# A nanobody against a cyanobacterial DUF302 protein

A tryptophan on a β-strand, near a cluster of aspartates, marked the site for a nanobody on a DUF302 domain-containing protein from Cyanophyceae. All structures were computed, and every effect on binding was judged from a prediction model's rating of the interface rather than measured.

Target sequence: MATAILFCGTIATVNVPVAAQSSMTETGLIQVSSEFSVEETSDRLAALFAERRLNVFARIDHAQNAASVGKDLRPTTLFIFGNPAVGTPLMQCNQSVAIDLPQKMLVWQDADDQVWLTYNDPQYLNARHDLTGCEMVIDRIGQVLGDIAQQATQD

Starting nanobody: QVQLQESGGGLVQAGSSLRLACAATGSGTRNFRRGWYRQAPGKQRGMVAIISATGRTKYADSVKGRFTISRDNAKNTVYLQMNSLKPEDTATYYCHALPRVQITTSGGRIEYWGQGTQVTVSS

Numbering ran sequentially along each chain rather than by an antibody scheme. The nanobody's third binding loop, CDR3, paired backbone to backbone with the target between Thr25 and Ser33 and rested against the tryptophan, Trp116. CDR2 met target Glu35, and CDR1 reached target Gln114. Each mutant was made from the best nanobody so far, called the baseline.

## CDR3 along the target strand

The first mutant carried glutamine in place of Thr104, which hydrogen-bonded to target Thr27 and Leu29, and glycine in place of Arg109, which formed salt bridges with target Asp110 and Asp112. The calculation strongly disfavored it. Gln104 kept the backbone pairing, but Gly109 made no lasting contact and the nanobody shifted. Losing the salt bridges probably contributed.

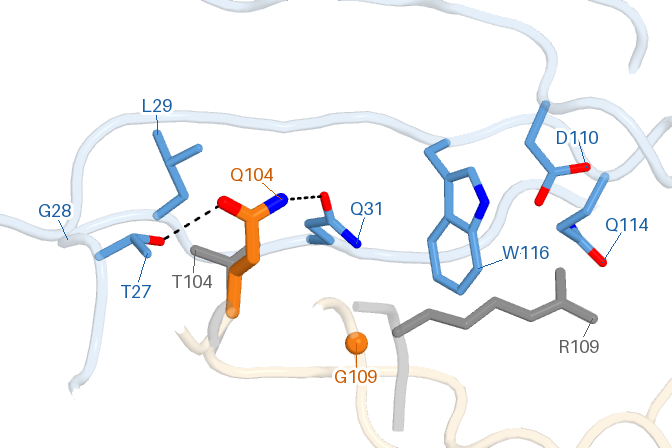
Gln104 and Gly109 near target Thr27, Leu29 and Asp110, with old side chains gray, new ones orange and target residues blue. In every panel, a dashed line is a polar contact in that particular model; some don't hold up in repeat predictions, and the text doesn't count them.

Next came phenylalanine in place of Pro99, which grazed target Trp116, and isoleucine in place of Arg100, which hydrogen-bonded to target Ser33, Thr153 and Gln154. This pair came out far behind in the prediction. No reliable binding arrangement emerged, perhaps because the loop lost both rigidity and a polar anchor.

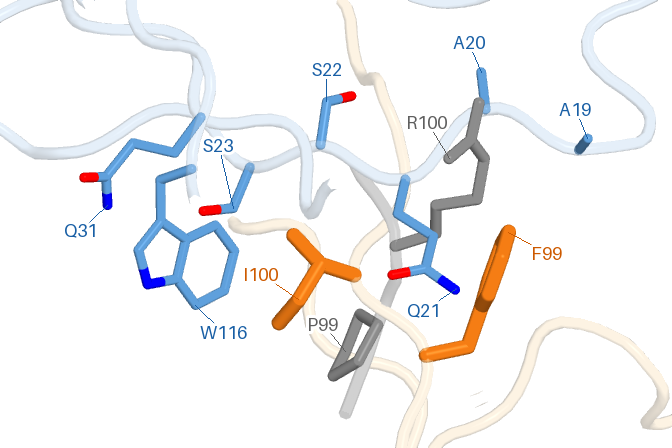
The Phe99 and Ile100 edits, with target Ala19 to Ser23, Gln31 and Trp116.

Histidine in place of the same Arg100 was combined with arginine in place of Ile103, which lay against target Glu26. The edits were expected to enhance affinity and entered the baseline. His100 kept the backbone pairing and hydrogen-bonded to target Ser33 and Gln150. Arg103 rested on target Ile30 and formed a salt bridge with Asp121. Either new polar contact could have helped.

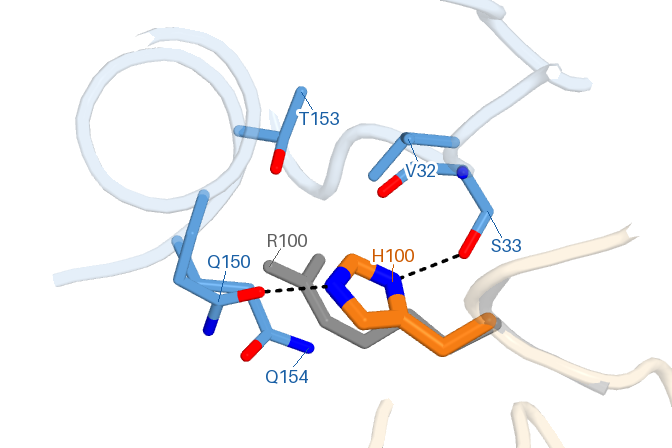
Histidine in place of Arg100, near target Ser33, Gln150 and Gln154.

## CDR2 and CDR3 on the polar surface

One mutant had threonine in place of Ala53, which brushed target Glu35 and Gln154; isoleucine in place of Thr104, bonded to target Thr27; and glutamine in place of Arg109, the aspartates' partner. It came out behind in the prediction. Thr53 stayed peripheral, Ile104 lay on target Leu29 and Gln31, and Gln109 turned to target Gln31 and Trp116. Neutral contacts seemingly substituted poorly for charge pairing.

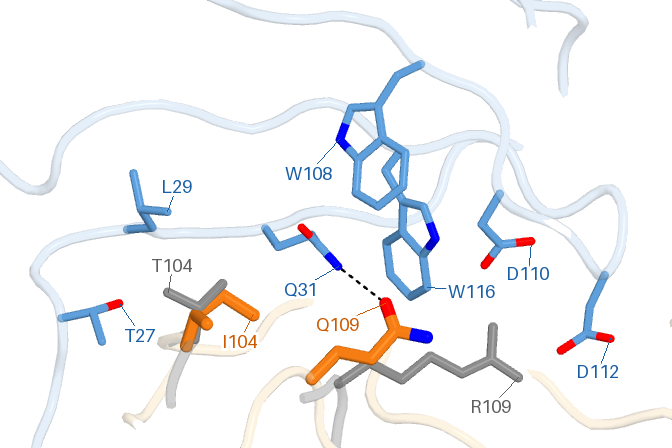
The Ile104 and Gln109 edits among target Leu29, Gln31, Asp110 and Trp116.

Glycine in place of Thr54, a partner of target Glu35, accompanied arginine in place of His100 and isoleucine in place of Arg103, which reached target Gln150 and Asp121 respectively. The calculation disfavored this partial reversion. Gly54 held Glu35 through its backbone alone, and Ile103 returned to target Glu26. Arg100 remained well hydrogen-bonded, making the missing Asp121 salt bridge a plausible cause.

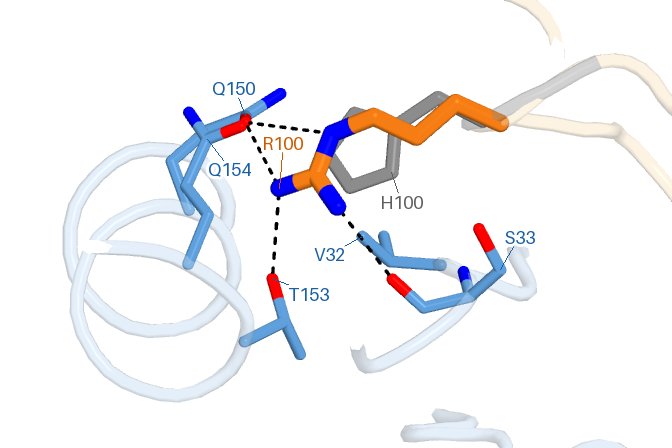
Arginine in place of His100, near target Gln150, Thr153 and Gln154.

## The target's tryptophan and N-terminal loop

Tryptophan in place of Leu98, which sat against target Gln114 and Trp116, was paired with glycine in place of Thr105, which touched target Met24. A large reduction in affinity was expected. The nanobody could not be placed with confidence; the bulky ring may have crowded Trp116, or glycine may have loosened the loop.

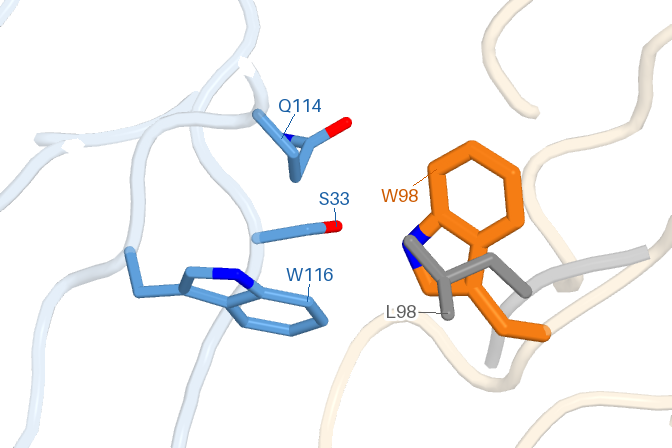
Tryptophan in place of Leu98, with target Ser33, Gln114 and Trp116.

Another mutant put isoleucine in place of Ser52, beside target Glu35; valine in place of Leu98, beside target Gln114 and Trp116; and threonine in place of Ser106, whose backbone paired with target Thr25. It fell far behind in the prediction. Ile52 kept its neighbor, but Val98 reached only Trp116. Backbone pairing with target Thr25 and Thr27 vanished, suggesting that the loop tip had peeled away.

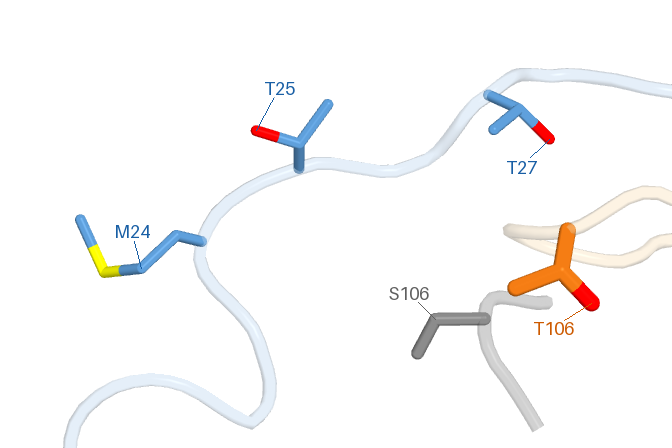
Threonine in place of Ser106, near target Met24, Thr25 and Thr27.

Asparagine in place of Arg33, leucine in place of Gln102 and arginine in place of Thr105 altered the partners of target Gln114, Trp116 and Met24, respectively. The combination was strongly disfavored by the calculation. Asn33 bonded to target Ser33, Leu102 retained Trp116, and Arg105 gained a salt bridge with target Glu26. However, the nanobody shifted and its Glu111 approached target Asp112, a possible source of repulsion.

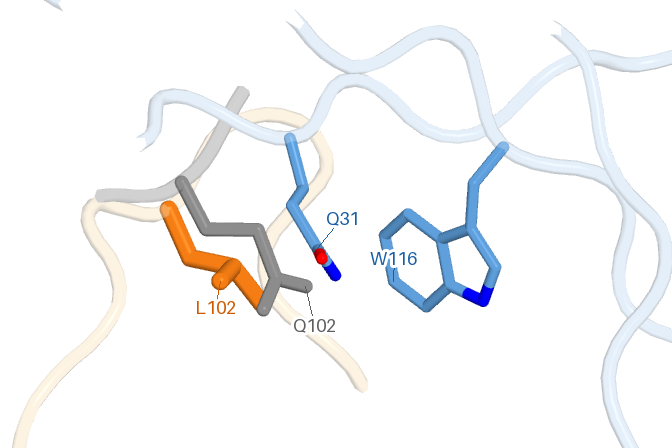
Leucine in place of Gln102, beside target Gln31 and Trp116.

## The backbone pairing and its flanks

Threonine in place of Val101, which rested on target Val32, came with glycine in place of Ser106, paired with target Thr25, and lysine in place of Arg109, facing the aspartates. Affinity was expected to drop sharply. Thr101 kept its contact and Lys109 the salt bridges, but backbone pairing with target Thr25 and Thr27 was lost. Conserving the charge apparently could not offset a frayed loop tip.

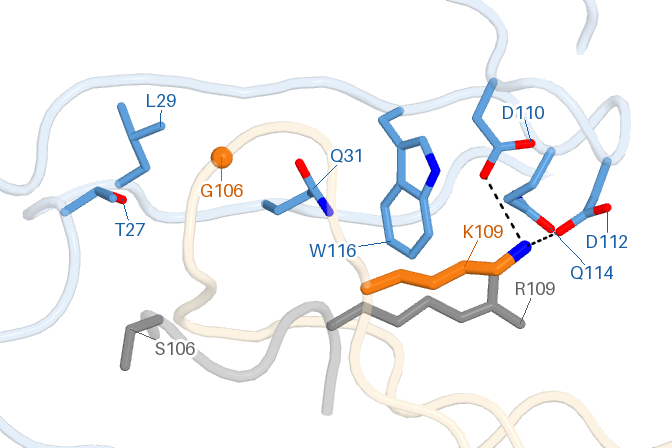
The Gly106 and Lys109 edits near target Thr27, Leu29, Asp110 and Asp112.

Tyrosine in place of Ser52, next to target Glu35, joined aspartate in place of His100, which contacted target Val32, Ser33, Gln150 and Gln154. The prediction put this mutant behind. Tyr52 still lay against Glu35, whereas Asp100 retained only Ser33. A short carboxylate probably covered this surface less well than a ring.

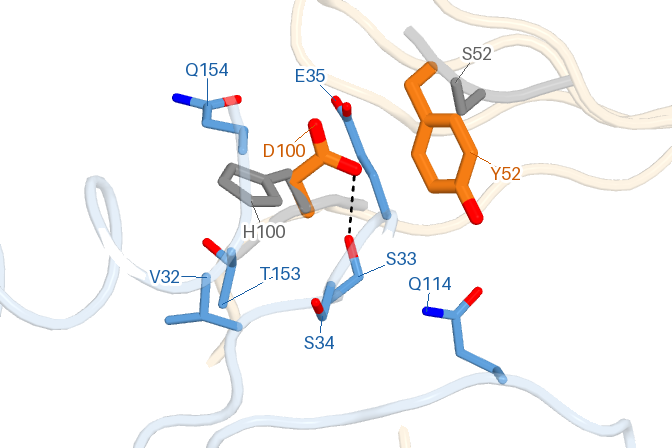
The Tyr52 and Asp100 edits near target Ser33, Glu35 and Gln154.

Methionine in place of Arg34, which had no stable target contact, was tried with proline in place of Thr104, which paired with target Thr27 and Leu29. The calculation favored this mutant, and it became the baseline. Lacking an amide hydrogen, Pro104 gave up the Leu29 backbone bond, but it stayed paired with Thr27 and nestled against target Leu29 and Gln31. Proline may have preshaped the loop, although Met34 could have helped indirectly.

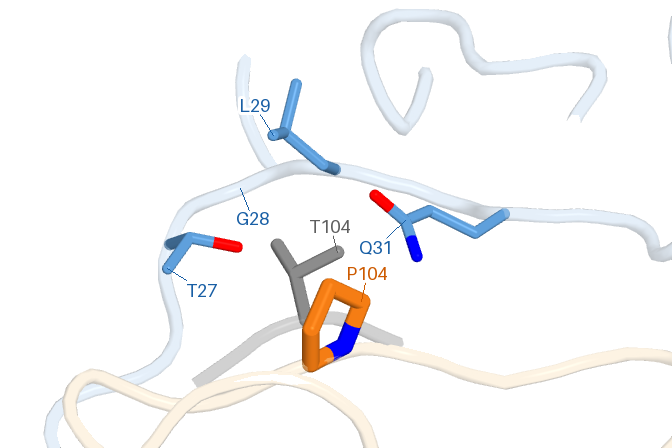
Proline in place of Thr104, beside target Thr27, Leu29 and Gln31.

## CDR1 and the base of CDR3

Glycine in place of both Leu98 and Pro99 removed side chains that respectively pressed on and skimmed target Trp116. The mutant came out far behind in the prediction. No dependable complex formed, plausibly because consecutive glycines offered little packing surface and too much flexibility.

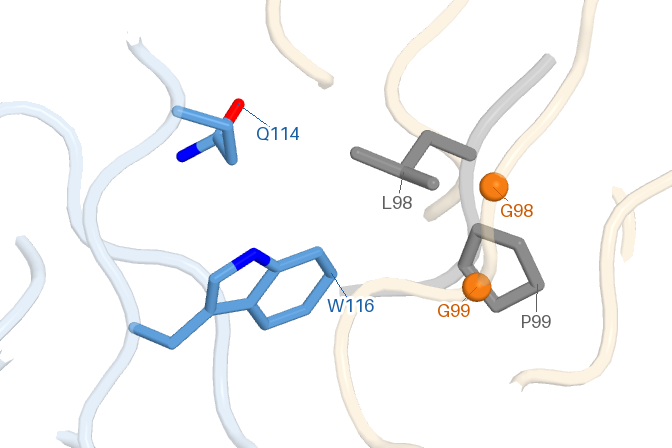
The Gly98 and Gly99 edits, with target Gln114 and Trp116.

Isoleucine in place of Thr29 and aspartate in place of Glu111 changed nanobody residues with no persistent target partner. Expected affinity was essentially unchanged, and the baseline was kept. Neither new side chain engaged the target, which likely explained the indifference.

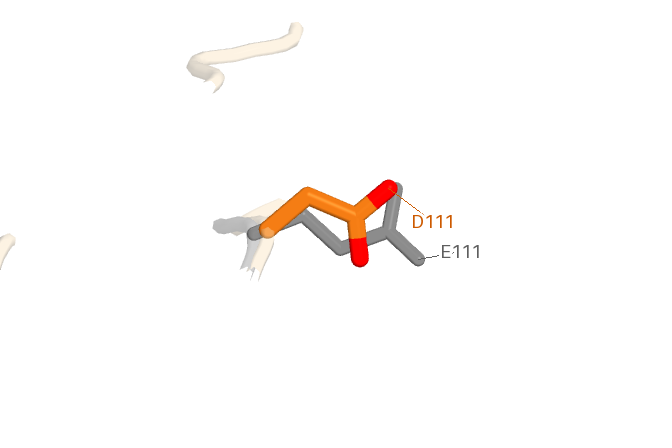
Aspartate in place of Glu111, with no target residue near enough to show.

Histidine in place of Arg33, bonded to target Gln114, came with glutamine in place of His100, which lay on target Val32 and Gln154, and aspartate in place of Ser106, paired with target Thr25. The calculation strongly disfavored them. His33 bonded to target Ser33 and Asp106 held Thr25. Gln100 bonded to Gln154 but lost the ring's packing and its link to target Gln150, possibly part of the cost.

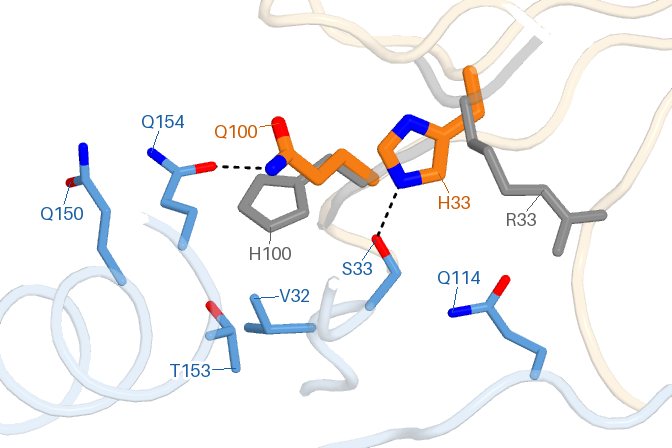
The His33 and Gln100 edits near target Ser33, Gln114 and Gln154.

## The CDR3 strand and neighboring loops

Alanine in place of Pro99, at the edge of target Trp116, accompanied isoleucine in place of Pro104, which covered target Leu29 and Gln31. These edits were expected to reduce affinity greatly. Ala99 still grazed Trp116 and Ile104 even restored the Leu29 backbone bond, so the contacts did not explain the result. The prolines may have mattered for loop shape.

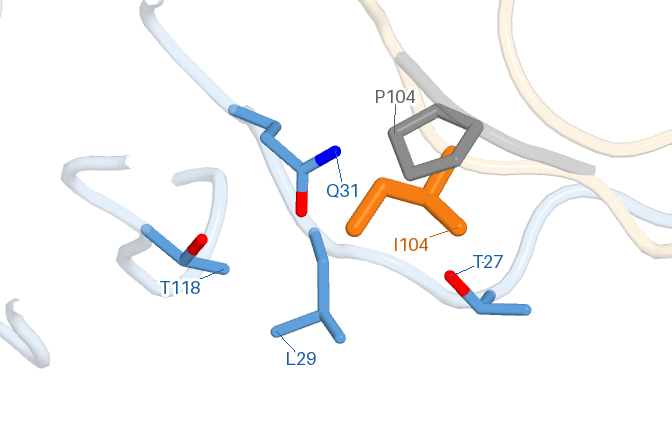
Isoleucine in place of Pro104, near target Thr27, Leu29 and Gln31.

Tyrosine in place of Ser52, hydrogen-bonded to target Glu35, was combined with proline in place of Val101, the neighbor of target Val32. The prediction left this mutant far behind. Its position on the target was uncertain; proline may have distorted the paired strand here, though tyrosine's bulk could also have interfered.

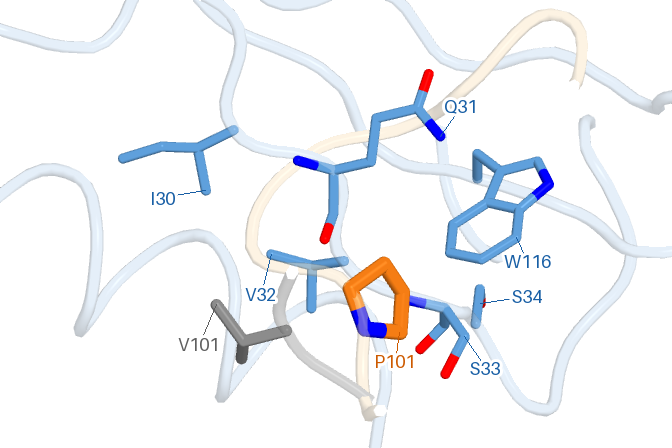
Proline in place of Val101, overlaid on the baseline's pose beside target Gln31, Val32 and Ser33.

Threonine in place of Arg33 and threonine in place of Leu98 changed two partners of target Gln114, alongside isoleucine in place of Ala53, which skimmed target Gln154. This mutant came out ahead in the prediction and became the baseline. Thr33 bonded to target Ser33, Thr98 lay against target Trp116, and Ile53 remained marginal. The nanobody's framework residues Tyr37 and Arg45 gained a hydrogen bond and a salt bridge, respectively, to target Asp112. Smaller side chains at 33 and 98 perhaps let the framework approach.

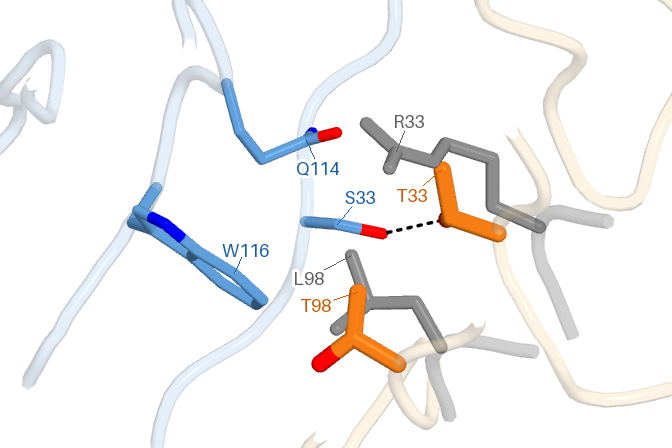
The Thr33 and Thr98 edits near target Ser33, Gln114 and Trp116.

Histidine in place of Ser52, isoleucine in place of Pro99 and isoleucine in place of Val101 enlarged the neighbors of target Glu35, Trp116 and Val32, respectively. The mutant was heavily disfavored by the calculation. No trustworthy placement was found, so crowding or lost rigidity remained conjecture.

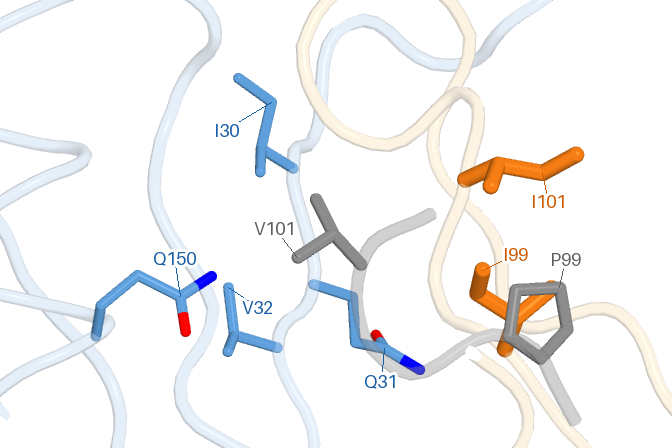
The Ile99 and Ile101 edits, overlaid on the baseline's pose near target Ile30, Val32 and Gln150.

## The whole interface

The best design carried Thr33, Met34, Ile53, Thr98, His100, Arg103 and Pro104. It came out far ahead of the starting nanobody in the prediction, with a confidently modelled interface.

Final sequence: QVQLQESGGGLVQAGSSLRLACAATGSGTRNFTMGWYRQAPGKQRGMVAIISITGRTKYADSVKGRFTISRDNAKNTVYLQMNSLKPEDTATYYCHATPHVQRPTSGGRIEYWGQGTQVTVSS

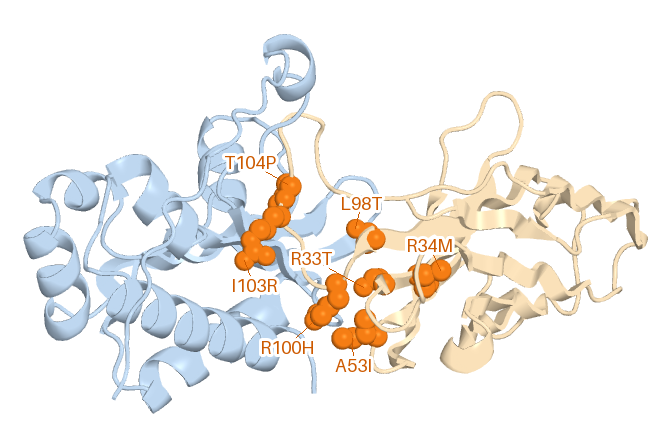
The final complex, with the target pale blue, the nanobody pale orange and side chains changed from the start as orange spheres.

The predictions favored a binder whose CDR3 backbone paired with target Thr25, Thr27, Gln31 and Ser33. Along that stretch they preferred a polar ring at binder position 100, valine at 101 against target Val32, and prolines at 99 and 104. Compact Thr98 joined Gln102 against target Trp116. Positive side chains suited the acidic patches: Arg103 met target Asp121, Arg109 met target Asp110 and Asp112, and Arg45 also reached Asp112. Small hydroxyl side chains served at binder position 33 for target Ser33, and at 52 and 54 for target Glu35.

The calculation disfavored mutants that replaced the binder's Pro99, Val101, Ser106 or Arg109, enlarged Ser52, or put tryptophan or glycine at 98. Because edits always came in groups, these individual preferences remained inferences. Together they argued for preserving the paired loop and its charge partners, and against adding bulk or flexibility at its base.